A nanobody against a helix-turn-helix protein

The target is an HTH cro/C1-type domain-containing protein from the Terrabacteria group, possibly one domain of a longer chain: MDDKEFLRKVGLKISIIRKSKKLSQEKLAEMVNSATSYIGTIERGEQNPSLILLKKISEALEVDIREFFNFVI

The starting binder is a nanobody of 121 residues: QVQLQESGGGLVQAGGSLRLSCAASRSIPNLIFTNWYRQPPGMQRELVATITDSGNTHYADSVKGRFTISRDRARNTVYLQMNSLKPEDTGVYYCNAIRQASGGDEVEDYWGQGTQVTVSS

Predicted starting complex, target first:
Amino acid sequence: MDDKEFLRKVGLKISIIRKSKKLSQEKLAEMVNSATSYIGTIERGEQNPSLILLKKISEALEVDIREFFNFVI
Amino acid sequence: QVQLQESGGGLVQAGGSLRLSCAASRSIPNLIFTNWYRQPPGMQRELVATITDSGNTHYADSVKGRFTISRDRARNTVYLQMNSLKPEDTGVYYCNAIRQASGGDEVEDYWGQGTQVTVSS
Repeated sequence: MDDKEFLRKVGLKISIIRKSKKLSQEKLAEMVNSATSYIGTIERGEQNPSLILLKKISEALEVDIREFFNFVI
Repeated sequence: QVQLQESGGGLVQAGGSLRLSCAASRSIPNLIFTNWYRQPPGMQRELVATITDSGNTHYADSVKGRFTISRDRARNTVYLQMNSLKPEDTGVYYCNAIRQASGGDEVEDYWGQGTQVTVSS
């Protein structure tokens, strides 16, 4: 799996989990002190977010960070 | 049409235990999570525990070490074991299941009708 595909899969997991928690991208961005557009780029796999940002996103979404990587690599 | 049914609620003294069950009427395809929420009297519904389809768990800070979420796949049932109960654990407990809908990032969620838990001092 190349890096672009990896980032798309991680971003998709974040999007699915955020929607499952009934959170807008704007609300999630607010919770992690980030821009709404930046959350959107992460979810589309267009950015390589830092590990610390992923940790903060997992805390905001109230899920184990491992869920962002729950796919076949 | 998946239906969720909670059971196991009731009245219990502080320090006591209860086990809640959430039975699905059939297997849920592409399941992501099963959650337990609770709604204390006069308050908003709050997340208590999550179990993922892969078996990973997450707990609210207020229940860590006292509550355990688990799953019986053969019975399409998720449990919440509640130990060392406190009066502040009183509320209506709701089961919620979330699946990935066909394609993309769309989700579909199901809710039970709730079961009352009352913890007396």

Both chains are numbered sequentially, with no antibody numbering scheme. The site on the target spans a helix carrying L12, S15, I16, I17, K19, S20 and K21, the adjoining loop residue K22, and a largely acidic stretch from E62 to N70. The nanobody's CDR1 and CDR3 face the helix, and CDR2 faces the acidic stretch.

Every structure and binding effect described here is a computed prediction, not a measurement. Each step makes substitutions in the nanobody and is compared with the reference, the best design up to that point.

The first step is D105E in CDR3, and predicted binding is reduced. D105 hydrogen-bonds to target S15, lies against S15 and K19, and forms a salt bridge with K19. The variant has no reliable pose. Glutamate keeps the charge, so its extra methylene probably misplaces the carboxylate.

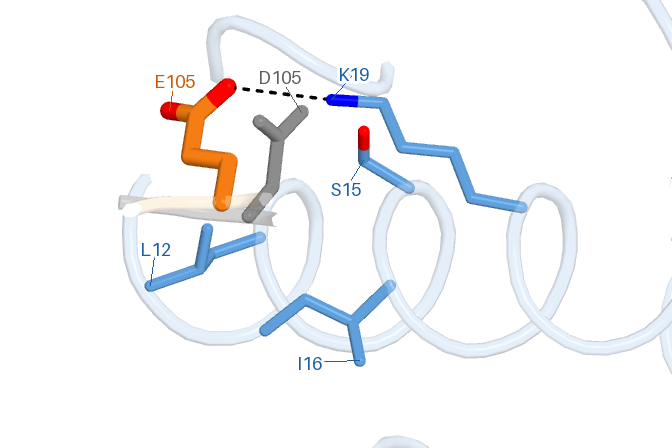
D105E beside target L12, S15, I16 and K19, with the old side chain gray, the new one orange and target residues blue. Only one of the repeated predictions is pictured each time, with dashes for its possible hydrogen bonds; the description keeps to bonds found in a majority of the models.

F33S+E106Y is computed to be unfavorable, and the complex is not placed with confidence. F33 in CDR1 rests on target I17, S20 and K21, while E106 pairs with K19. Serine gives up nonpolar surface and tyrosine gives up a charge; either loss could be responsible.

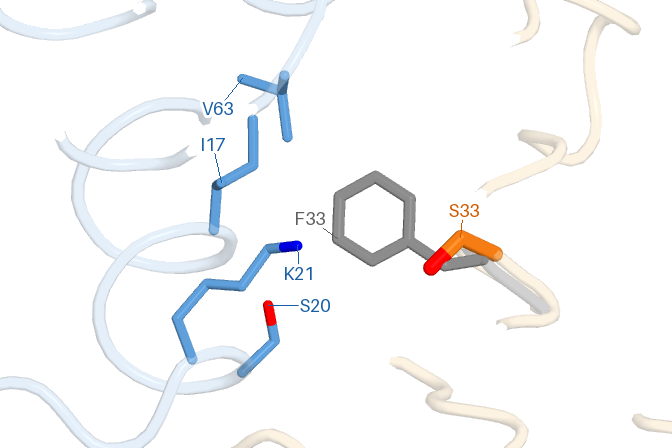
F33S laid onto the earlier pose, near target I17, S20, K21 and V63.

G104S+V107Q is expected to reduce affinity. In CDR3, G104 only grazes target L12 and I16, whereas V107 sits against I16, K19 and S20. Serine may restrict the loop, or glutamine may be too polar beside I16, but the variant's position is too uncertain to tell.

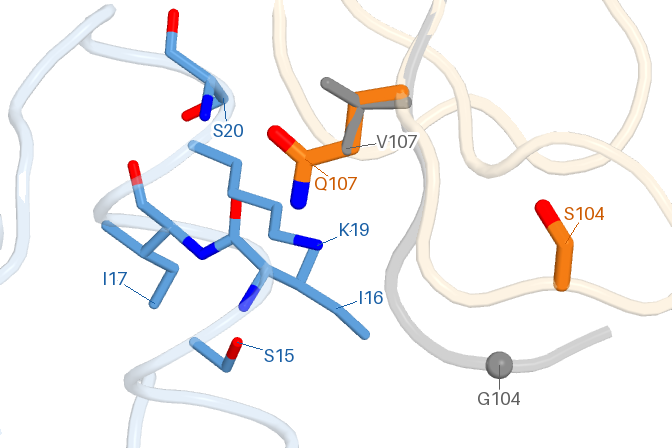
G104S+V107Q on the earlier pose, with target S15, I16, I17, K19 and S20.

With F33L+H58N, the modelled interface improves. Of the phenylalanine's partners, L33 keeps only target S20. N58 in CDR2 still touches E62 but lacks the histidine's hydrogen bond to that backbone and its contact with V63. Elsewhere, nanobody N35 gains a hydrogen bond to the S20 backbone, and T50 lies against K21 and hydrogen-bonds to it. Nanobody L47 leaves E62, and D105 no longer packs against K19.

The smaller side chains may let the nanobody settle differently on the helix, though neither can be credited alone. The pair enters the reference.

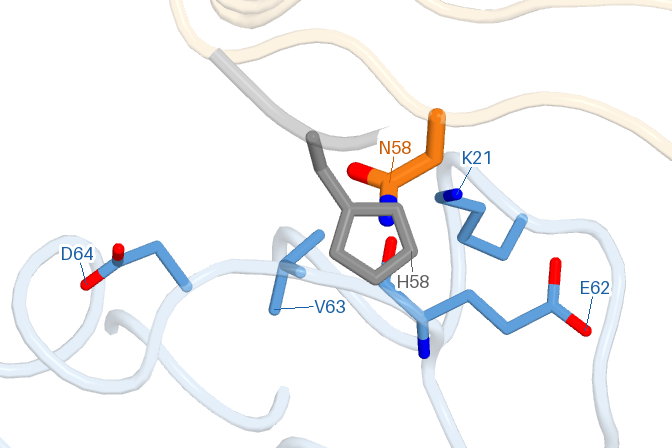
H58N near target K21, E62, V63 and D64.

T52N+I98W is predicted to be strongly deleterious, leaving no dependable binding mode. T52 in CDR2 touches and hydrogen-bonds to target E67, and I98 in CDR3 lies on S20. Asparagine changes the reach of the donor and tryptophan adds much bulk, so both are plausible causes.

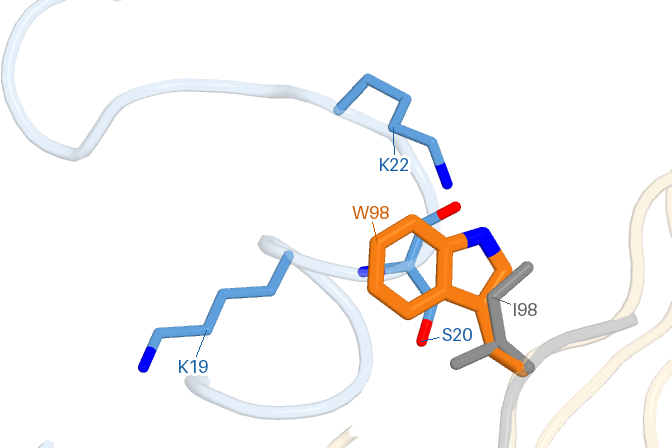
I98W superposed on the earlier pose, with target K19, S20 and K22.

For Q100M+G104R, predicted binding is greatly reduced. Q100 in CDR3 rests on target I16, and G104 skims L12 and I16. Methionine might seem suited to that nonpolar surface, while arginine brings a long, charged chain to it. Without a trustworthy pose, their effects cannot be separated.

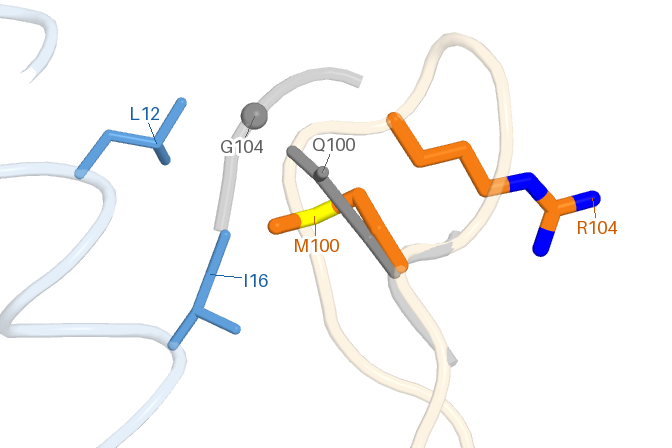
Q100M+G104R set on the earlier pose, beside target L12 and I16.

S54N+G104K is computed to be highly unfavorable, again with an uncertain arrangement. S54 in CDR2 donates a hydrogen bond to target E67, which a longer amide may not reproduce. Lysine puts a charge near L12 and I16. Every replacement of G104 has come with a second change, so a need for glycine remains unproven.

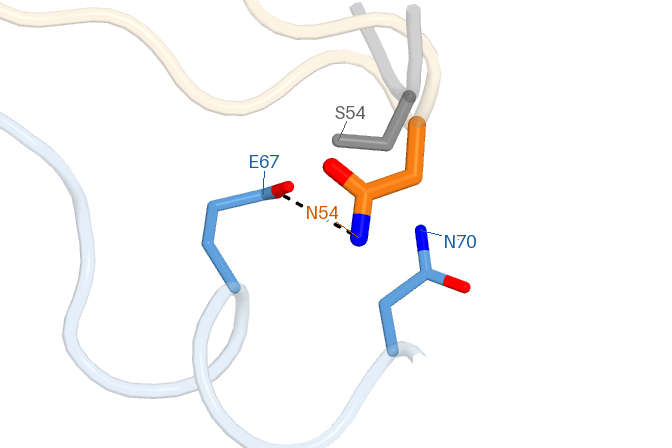
S54N, from the paired substitution, near target E67 and N70.

On I98F, the modelled interface deteriorates sharply, and no confident complex emerges. The isoleucine contacts target S20. This single substitution suggests that the space there cannot take an aromatic ring, which would also fit the earlier result with tryptophan.

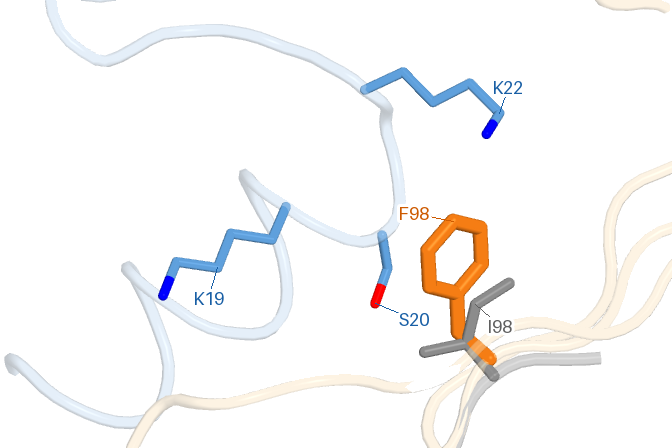
I98F facing target K19, S20 and K22.

S54N alone is expected to reduce affinity greatly. The serine's hydrogen bond to target E67 has no dependable counterpart, since the variant's pose is unresolved. A short hydroxyl apparently suits this carboxylate better than an amide. S54N thus suffices to explain the result of its pairing with G104K.

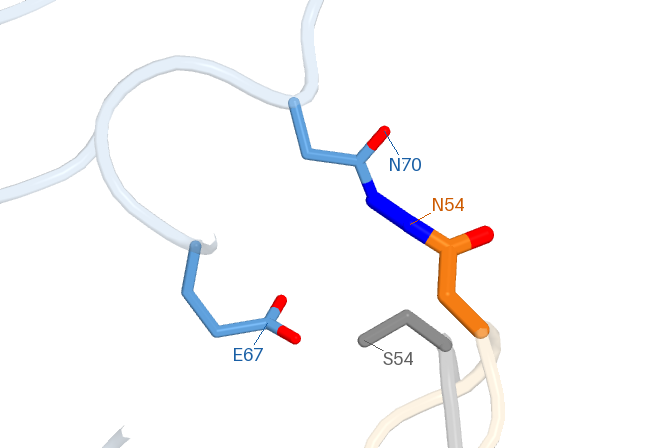
The single substitution S54N, with target E67 and N70.

I98V is predicted to be beneficial. Valine retains the contact with target S20 using one carbon less, and the only other change is that nanobody D105 stops packing against S15. The contacts do not explain the gain, but the series of valine, isoleucine and the aromatics suggests a tight space. V98 is carried forward.

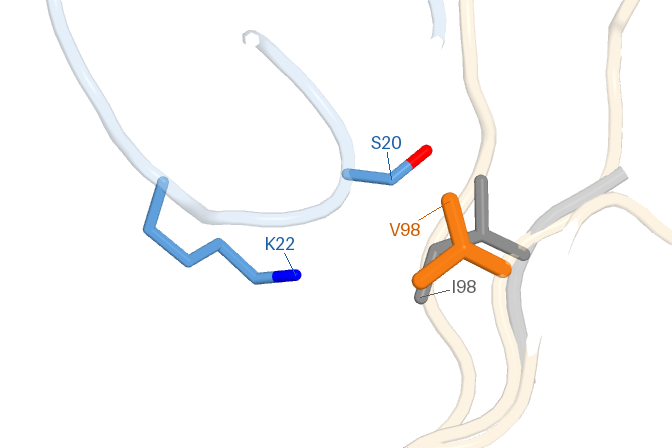
I98V beside target S20 and K22.

After N35D+V107L, predicted binding is much reduced and the placement is unreliable. N35 in CDR1 hydrogen-bonds to the backbone of target S20, and V107 now rests on I16 and K19. Aspartate cannot normally donate a hydrogen bond to a backbone carbonyl, and leucine may crowd the helix. Either could account for the loss.

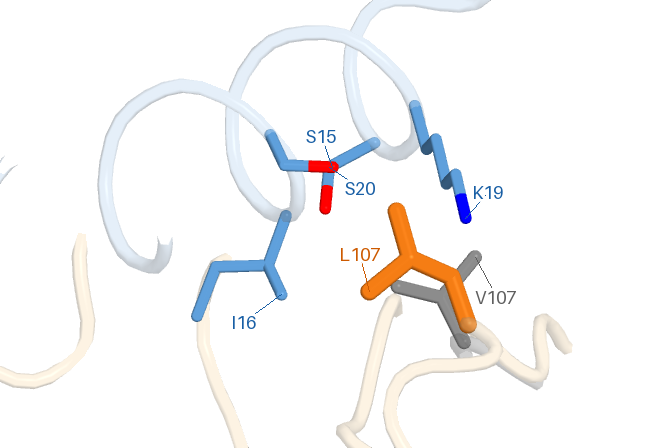
V107L overlaid on the earlier pose, with target S15, I16, K19 and S20.

N96W is computed to be very unfavorable. N96, at the base of CDR3, hydrogen-bonds to target K22, and the variant finds no convincing pose. Tryptophan lacks the amide oxygen that accepts a bond from lysine and is probably too large as well.

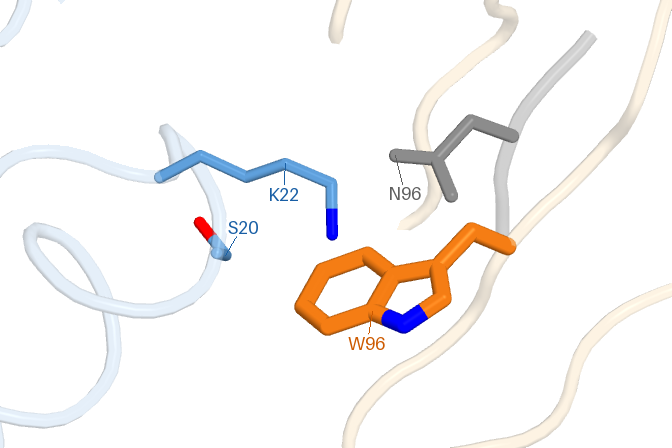
N96W near target S20 and K22.

I32L in CDR1 is predicted to be severely deleterious. I32 lies against target I16, whereas the leucine variant cannot be reliably positioned. The two residues are isomers, so shape is the likely cause: the branch moves one carbon away from the backbone.

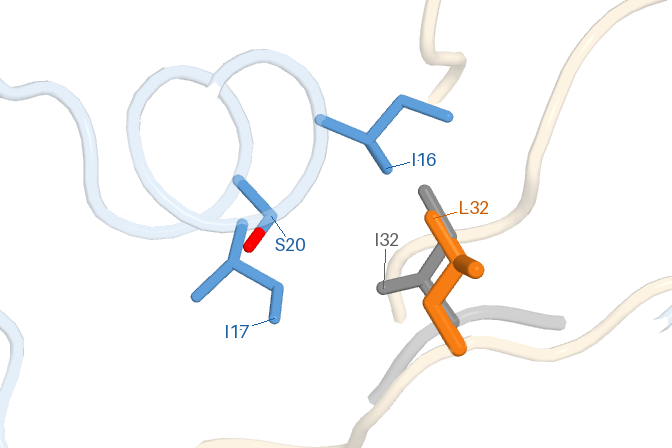
I32L with target I16, I17 and S20.

With N35I+V107A, the modelled interface deteriorates markedly and the pose is in doubt. Isoleucine cannot make the side-chain hydrogen bond from N35 to the target's S20 backbone, and alanine offers less surface to I16 and K19. Neither position has been varied alone, so the blame cannot be assigned.

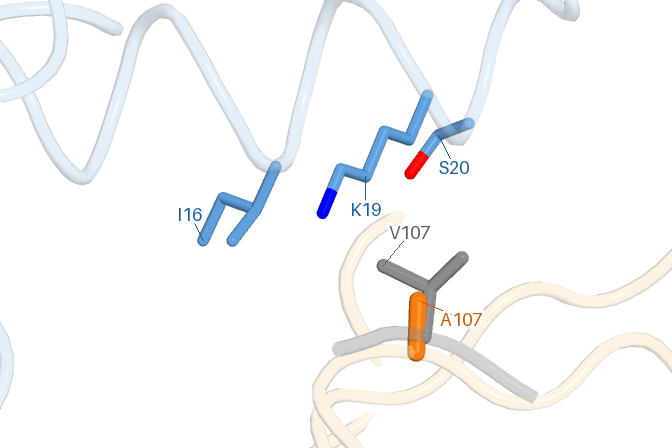
V107A placed on the earlier pose, near target I16, K19 and S20.

T50I in CDR2 is expected to reduce affinity substantially, with no credible pose for the variant. T50 both touches and hydrogen-bonds to target K21. Isoleucine keeps the branched shape but replaces the hydroxyl with an ethyl group, suggesting that this lysine needs a small polar partner.

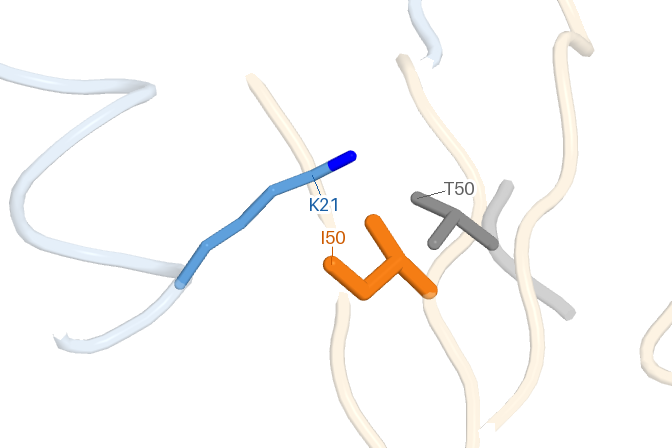
T50I beside target K21.

For I32V, predicted binding is improved. V32 keeps the contact with target I16, and nanobody D105 packs against S15 again. Valine shares isoleucine's branch next to the backbone, which leucine lacks, and its shorter length may allow a closer fit. It joins the reference.

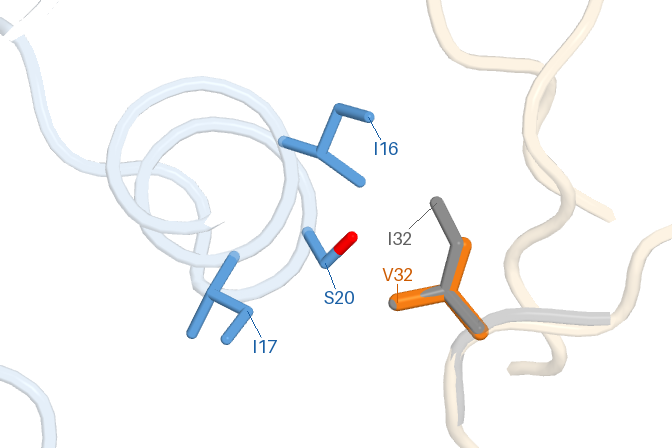
I32V with target I16, I17 and S20.

The best design is I32V+F33L+H58N+I98V, whose predicted binding is greatly improved over the start, although its modelled interface carries only moderate confidence. Its sequence is: QVQLQESGGGLVQAGGSLRLSCAASRSIPNLVLTNWYRQPPGMQRELVATITDSGNTNYADSVKGRFTISRDRARNTVYLQMNSLKPEDTGVYYCNAVRQASGGDEVEDYWGQGTQVTVSS

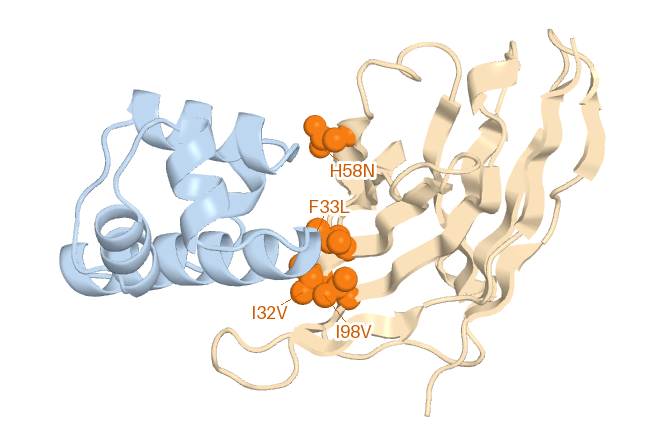
The final complex, with the target pale blue, the nanobody pale orange and the substituted side chains as orange spheres.

Against target I16 and S20, the predictions favor compact aliphatic side chains: valine at nanobody positions 32 and 98, and leucine at 33, supported only together with N58. V107 and Q100 complete the cover of I16. Around this center, they favor keeping short polar groups: N35 for the target's S20 backbone, T50 for K21, N96 and D109 for K22, and D105 for S15 and K19. On the acidic stretch, nanobody T52, S54 and N56 hydrogen-bond to E67, while N58 lies against E62 and V63.

The predictions weigh against aromatic bulk at nanobody positions 96 and 98, leucine at 32, a nonpolar replacement for T50, and longer polar side chains at 54 and 105. Every retained substitution makes a side chain smaller, although the pairs containing F33S and V107A caution against shrinking indiscriminately.